# Reading a Minibinder Against a Shewanella Effector-Binding Domain, Round by Round

Our target was a transcription activator-like effector binding domain protein from Shewanella, and the sequence shown may be just one domain of it. The binder was a 79-residue minibinder. Every structure here was modelled, and every effect on binding comes from a computed interface score; nothing was tested at the bench.

Target sequence: MTMELVFMAAQPMLGLCTRTNNRTEMASDGGKIAGLWRAFFESSQLTSMLDSPMYGVYYDYESDMTGDYSVLVGKCVDSASETGPFIPLQLCEGNYLKFSAQGEMPHCVINLWGEVWGYFSASDCPHRRCYQTDFEVYRSADKVEIYIGVLSSDLITNS

Starting design: FFLFLHLLRALAETPGSPAARQILAEFDDIREMLRSKAGESEGGYYFNYSDLTPEERERFRRYSRSASALWREFMKSQQ

In the starting model, the binder's first helix did much of the work. Its Leu3, Leu7, Ala10 and Leu11 lay along a greasy stretch of the target that included Ile33, Trp37 and Phe41, while Phe4 reached the target's Met105, Pro106, Val109 and Tyr138. The third helix covered another side: the binder's Phe60 met His107 and Ile110, Trp71 and Met75 sat near the target's last strand, and Arg72 paired with Glu104. Between helices two and three, a loop placed Tyr45, Tyr46, Phe47 and Tyr49 against the target. That was our first working design, and each round was compared with the working design of the moment.

## Round 1: A10L and S64T

The first round paired A10L, in the first helix, with S64T, in the third. If both swaps were made, the prediction was that binding would be badly compromised, so the working design stayed put. Ala10 had rested on the target's Trp37 and Phe41, and Ser64 on Pro106. The model could not settle on a placement for the new pair, so there were no new contacts to read. One possible reason is that leucine was too bulky for the space alanine had filled, but the round could not separate the two swaps.

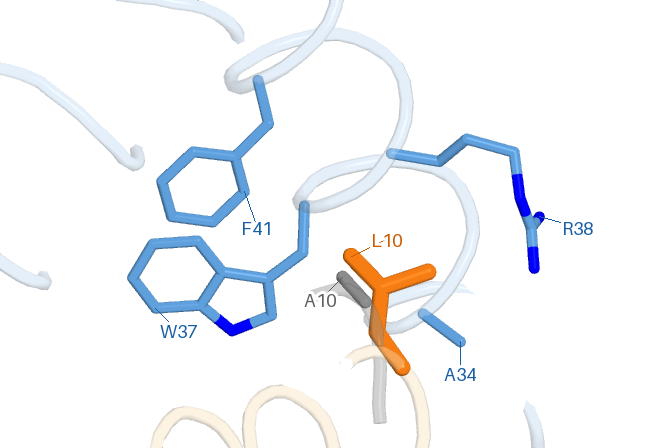
Close-up of A10L, with the old side chain in gray, the new one in orange, and the target's Ala34, Trp37, Arg38 and Phe41 in blue. Dashes in these pictures mark polar contacts in a single prediction; the text follows the consensus of the predictions, so the two can differ.

## Round 2: E13N and F47M

Next came E13N, late in the first helix, with F47M, in the loop. The double variant's predicted binding underperformed the working design, which we kept. Glu13 had formed a salt bridge with the target's Arg38, and Phe47 had lain against Ile110. Asparagine carries no charge to offer an arginine, which may have contributed. Methionine also removed an aromatic ring, and with no reliable pose we couldn't divide the blame.

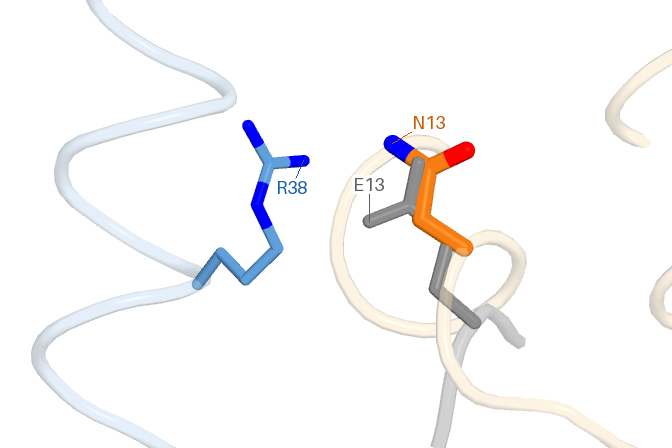
Close-up of E13N beside the target's Arg38.

## Round 3: L3I and Y45F

Here L3I, near the start of the first helix, was joined by Y45F, in the loop. The variant was predicted to bind the target about as well as before, and neither swap was carried forward. Ile3 still touched the target's Ile33, Trp37 and Gly56, gave up Glu136, and picked up Tyr58 and Val71. Its backbone hydrogen bond to Trp37 survived. Phe45 kept Asn22 but lost Met26. Isoleucine is about as large and greasy as leucine, which probably explains the quiet result at position 3.

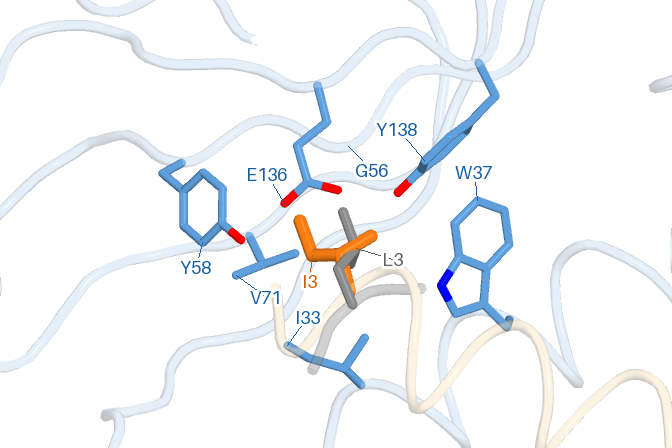
Close-up of L3I with the target's Ile33, Trp37, Gly56, Tyr58, Val71, Glu136 and Tyr138.

## Round 4: L3F and R35F

Position 3 came up again with L3F, alongside R35F in the second helix. Taken on its own, this variant might well bind as tightly as the working design, by prediction, but no more so, and the working design stood. Phe3 spread over more of the target, adding Val57, Tyr58, Val71, Leu72 and Val73 to the old contacts, and its backbone kept the bond to Trp37. Phe35 stayed on Met26, as Arg35 had. The longer contact list brought no predicted gain, and the contacts don't say why.

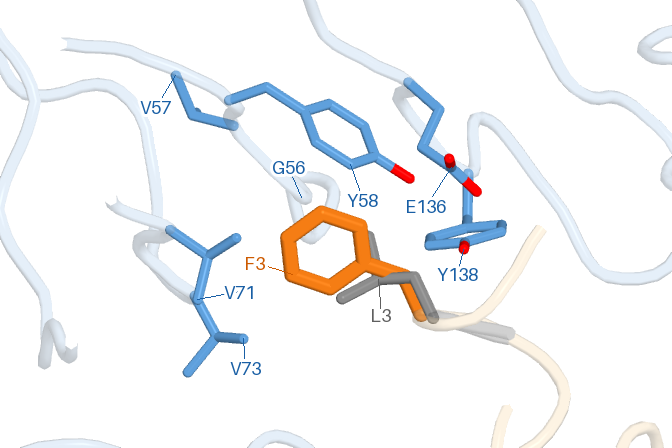
Close-up of L3F with the target's Gly56, Val57, Tyr58, Val71, Val73, Glu136 and Tyr138.

## Round 5: L7T and L11F

This round changed two leucines on the first helix, with L7T and L11F. If they were made together, binding would probably be severely compromised, according to the model, and both were dropped. Leu7 had sat against the target's Trp37 and Phe41, and Leu11 against Phe41 as well. Threonine is smaller and more polar than leucine, a likely poor match for those two rings. No dependable pose came back, so the share owed to L11F stayed open.

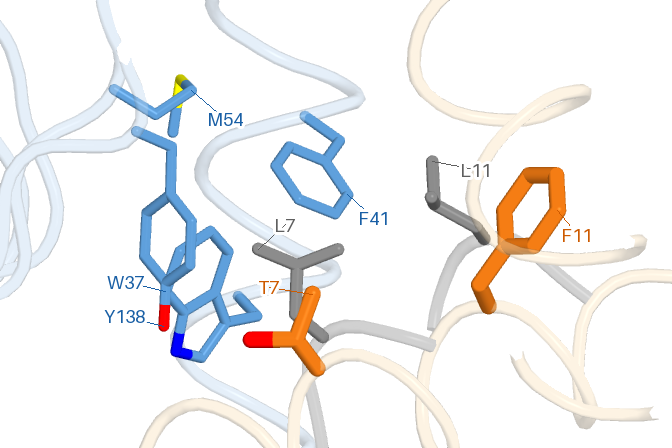
Close-up of L7T and L11F with the target's Trp37, Phe41, Met54 and Tyr138.

## Round 6: L3A and M75L

L3A, in the first helix, was paired with M75L, near the end of the third. The variant's predicted binding underperformed the working design, and we left that unchanged. Leu3 had touched the target's Ile33, Trp37, Gly56 and Glu136, while Met75 had covered Ser140 and Ala141. Alanine gives up most of leucine's greasy surface, so a loss there was plausible. But the new pose was unreliable, and either swap could have been the culprit.

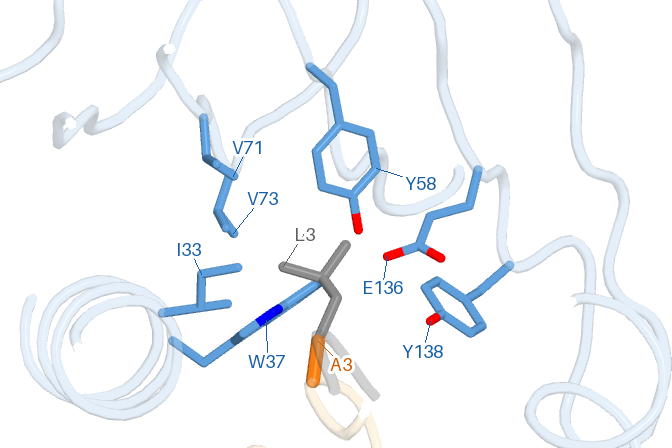
Close-up of L3A with the target's Ile33, Trp37, Tyr58, Val71, Val73, Glu136 and Tyr138.

## Round 7: G43A

Now a single swap, G43A, in the loop before the tyrosines. This variant was predicted to bind the target about as well, and the working design was retained. Gly43 had only grazed the target's Met65, and Ala43 only grazed Trp117. A methyl group at the fringe of the interface probably had little to gain or lose.

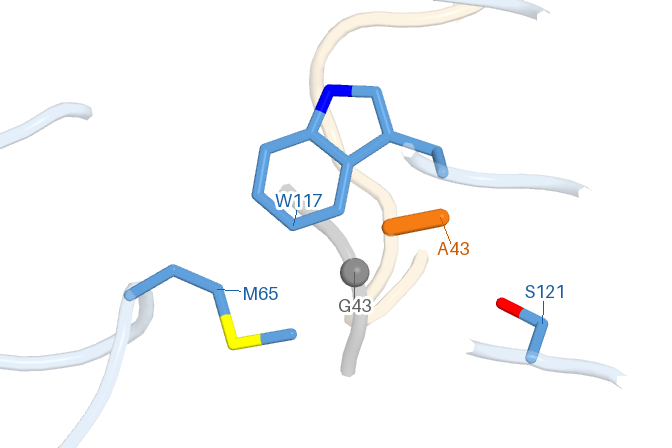
Close-up of G43A with the target's Met65, Trp117 and Ser121.

## Round 8: L7F and Y46Q

L7F returned us to the first helix, and Y46Q changed the loop. Taken by itself, this double variant may well bind less tightly than the working design, the model suggested, so neither swap was kept. Leu7 had been on the target's Trp37 and Phe41, and Tyr46 on Trp117. Phenylalanine is greasy but larger, so fit may have been the trouble at position 7; glutamine, for its part, lacks tyrosine's ring. Without a trustworthy pose, that was as far as we could go.

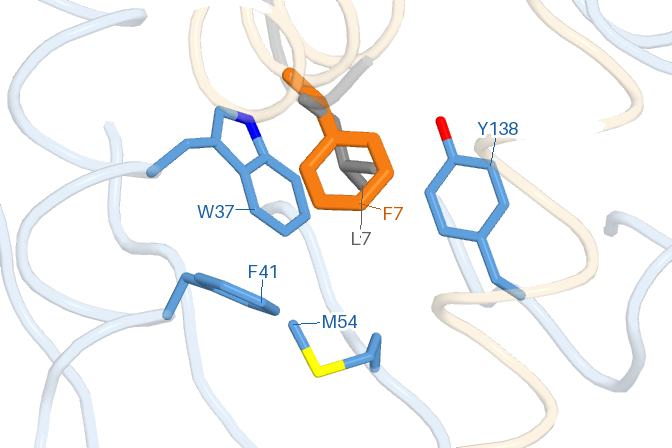
Close-up of L7F with the target's Trp37, Phe41, Met54 and Tyr138.

## Round 9: S41Q and S64D

This round joined S41Q, in the loop, to S64D, in the third helix. If these were made, binding would probably be untouched, by the computed score, and the working design carried on as it was. Residue 41 had no lasting contact with the target either way. Asp64 kept Pro106, added His107, and its side chain formed a hydrogen bond to the backbone of His107. That extra bond bought no visible advantage, and the contacts offer no clear reason.

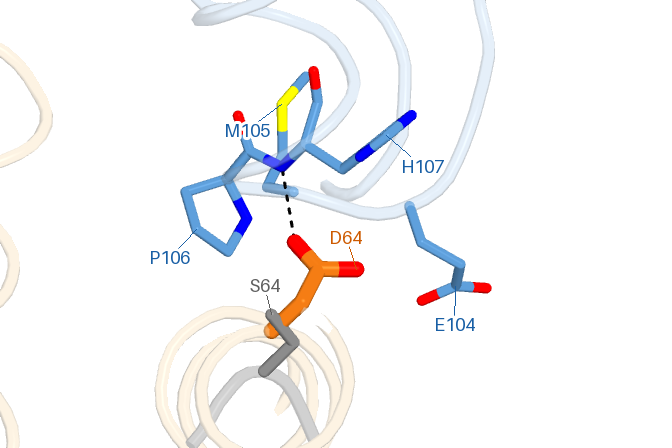
Close-up of S64D with the target's Glu104, Met105, Pro106 and His107.

## Round 10: L7V and G43W

L7V trimmed the first helix while G43W put a large ring in the loop. The variant's predicted binding fell far short of the working design, which we kept. Leu7 had again been the residue facing the target's Trp37 and Phe41; Gly43 had merely grazed Met65. Valine is greasy but shorter, so it may have filled that spot less well. Tryptophan was a drastic change too, and the model gave no firm pose to tell them apart.

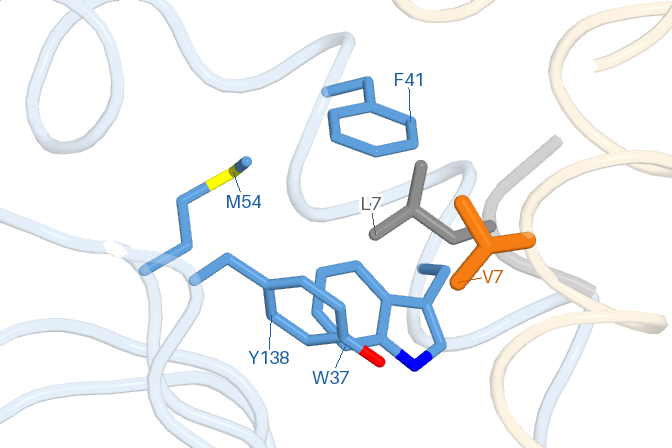
Close-up of L7V with the target's Trp37, Phe41, Met54 and Tyr138.

## Round 11: A10D and L11V

Two neighbors on the first helix changed together, A10D and L11V. The variant was predicted to bind the target far worse, and both swaps were set aside. Ala10 had touched the target's Trp37 and Phe41, and Leu11 had touched Phe41. A charged aspartate is an unlikely companion for that greasy surface, which may be much of the story. Still, L11V came along with it, and no new contacts could be trusted.

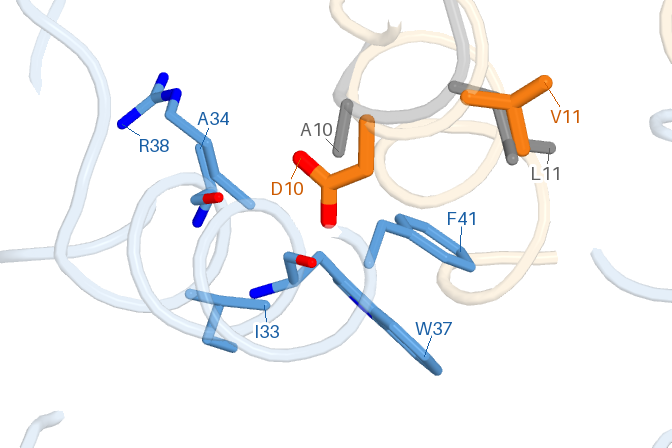
Close-up of A10D and L11V, laid onto the earlier design's pose, with the target's Ile33, Ala34, Trp37, Arg38 and Phe41.

## Round 12: F4M

F4M was a lone swap in the first helix. Taken alone, it may well bind the target more tightly than the working design, on the model's estimate, so it became part of the new working design. Met4 touched the same four target residues as Phe4: Met105, Pro106, Val109 and Tyr138. Elsewhere, Phe2 gained Asn22 and Glu25, while Ser68 lost its hydrogen bond to Glu104. Methionine is greasy and flexible, which may have suited this pocket, though the unchanged contacts at position 4 don't prove it.

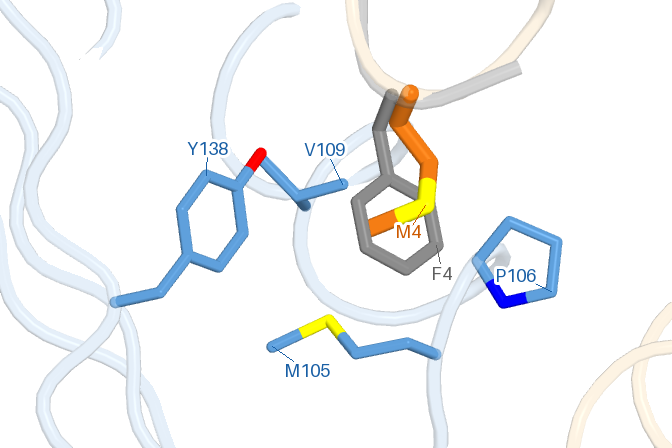
Close-up of F4M with the target's Met105, Pro106, Val109 and Tyr138.

## Round 13: F2L and L34T

Working from the F4M design, we tried F2L, at the start of the first helix, with L34T, in the second. If both were made, binding would probably be compromised, the prediction said, and the working design held. Leu2 kept the target's Glu25 and Met26 but lost Asn22. Thr34 traded Ile110 for Met26. Both swaps reduced greasy bulk, a reasonable suspect, but they weren't separated.

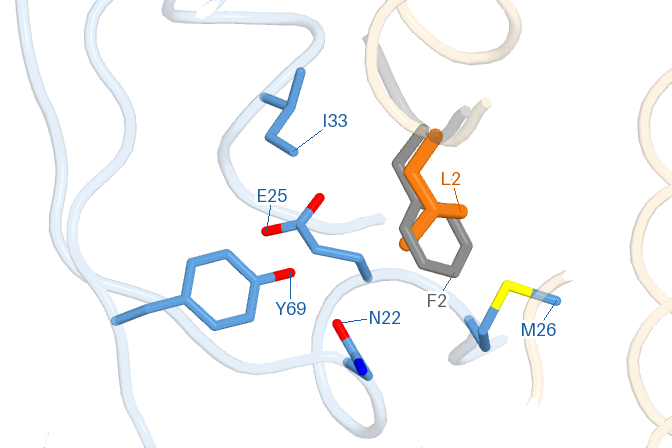
Close-up of F2L with the target's Asn22, Glu25, Met26, Ile33 and Tyr69.

## Round 14: H6G and Y49I

H6G, in the first helix, arrived with Y49I, in the loop. The variant's predicted binding outperformed the working design, and both swaps were carried forward. His6 had hydrogen-bonded to the target's Glu25, side chain and backbone, and touched Gly30 and Ile33; Gly6 made only slight contact with Ile33, Ala34 and Trp37. Tyr49 had a hydrogen bond to His107, whereas Ile49 rested on His107 and Asn111. On paper, that looks like a loss of bonds, so the contacts don't explain the gain, nor which swap earned it.

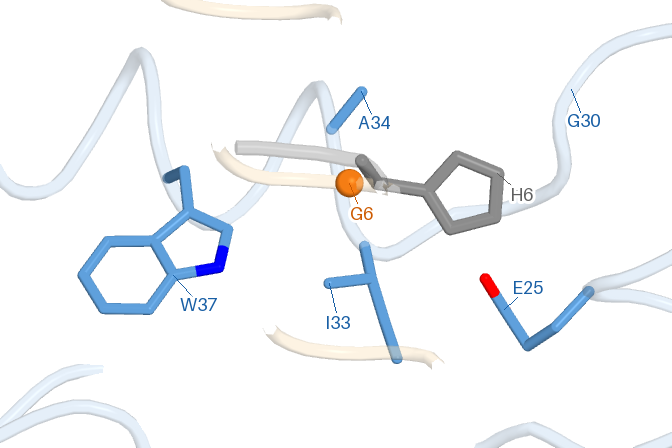
Close-up of H6G with the target's Glu25, Gly30, Ile33, Ala34 and Trp37.

## Round 15: Y46Q

Y46Q was now made by itself, in the loop. This variant was predicted to bind the target worse, and the working design kept its tyrosine. Oddly, Tyr46 had only skimmed the target's Trp117 in this model, while Gln46 sat more firmly against it. Elsewhere, Leu5 lost Ile110 and Arg65 lost Glu104. Giving up an aromatic ring beside a tryptophan may have cost something, though the local contacts alone would not have told us so.

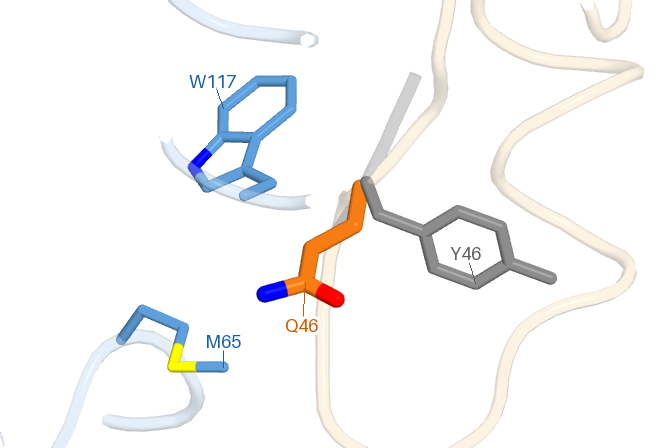
Close-up of Y46Q with the target's Met65 and Trp117.

## Round 16: L3A and F60L

L3A reappeared, this time with F60L in the third helix. Taken on its own terms, the pair may well bind more tightly than the working design, by prediction, and both swaps went into it. Ala3 gave up the target's Trp37 side contact, Gly56, Val71 and Glu136, but its backbone bonded to both Trp37 and Tyr58. Leu60 held the same His107 and Ile110 as Phe60. The smaller side chains may have let the helices settle differently, but that is a guess, and credit can't be split.

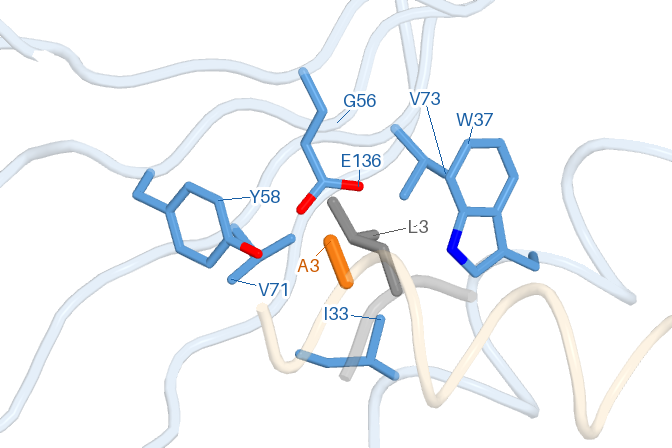
Close-up of L3A with the target's Ile33, Trp37, Gly56, Tyr58, Val71, Val73 and Glu136.

## Round 17: M75L

M75L was then made alone, near the end of the third helix. If it were adopted, binding would probably be compromised, the model indicated, so Met75 stayed. Methionine had touched the target's Met54, Ser140 and Ala141; leucine kept only Ala141 and added Tyr138. Leucine's shorter reach may be the reason. It also makes M75L a suspect in round 6, although the design around it had since changed.

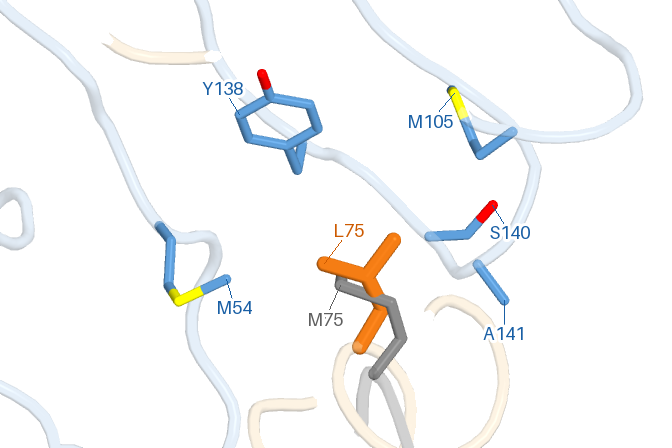
Close-up of M75L with the target's Met54, Met105, Tyr138, Ser140 and Ala141.

## The design we ended with

The best design overall was the working design from round 16, carrying F4M, H6G, Y49I, L3A and F60L. It was predicted to bind far better than the start.

Final design: FFAMLGLLRALAETPGSPAARQILAEFDDIREMLRSKAGESEGGYYFNISDLTPEERERLRRYSRSASALWREFMKSQQ

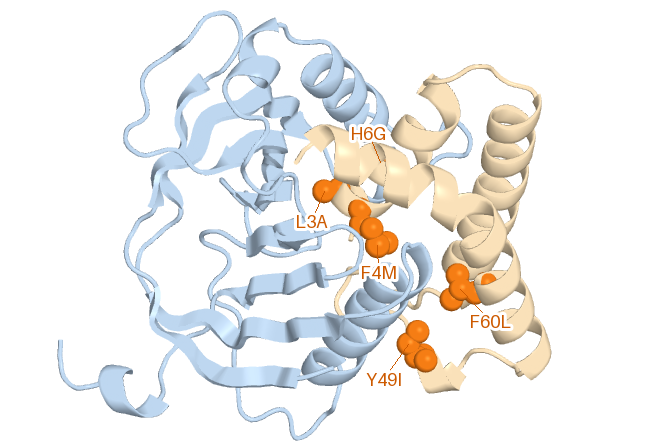
The whole final complex, with the target in pale blue, the binder in pale orange, and side chains that differ from the start as orange spheres.

## What this target wants from a binder

The predictions favor a snug, greasy first helix. At position 7, leucine facing the target's Trp37 and Phe41 outdid threonine, phenylalanine and valine, though each was tried with a partner. Position 10 seems to want something small and uncharged, and position 11 leucine, with the same caution. Methionine at position 4 has firmer support, since it was tested alone.

Position 3 is forgiving: isoleucine and phenylalanine changed little, and alanine appeared in both a losing and a winning pair. What persisted wherever we had a pose was its backbone bond to Trp37.

Across the loop and third helix, the predictions favor keeping Tyr46 near Trp117 and Met75 near the target's last strand; both replacements lost when tried alone. Leucine at 60 and isoleucine at 49 look acceptable, each seen only in a winning pair. Position 43 tolerated alanine.

The things to avoid, then, are charge or extra bulk at position 10 and casual changes to Leu7. Nor should hydrogen bonds be counted as guaranteed profit: round 9 added one without gain, and round 14 improved while losing several.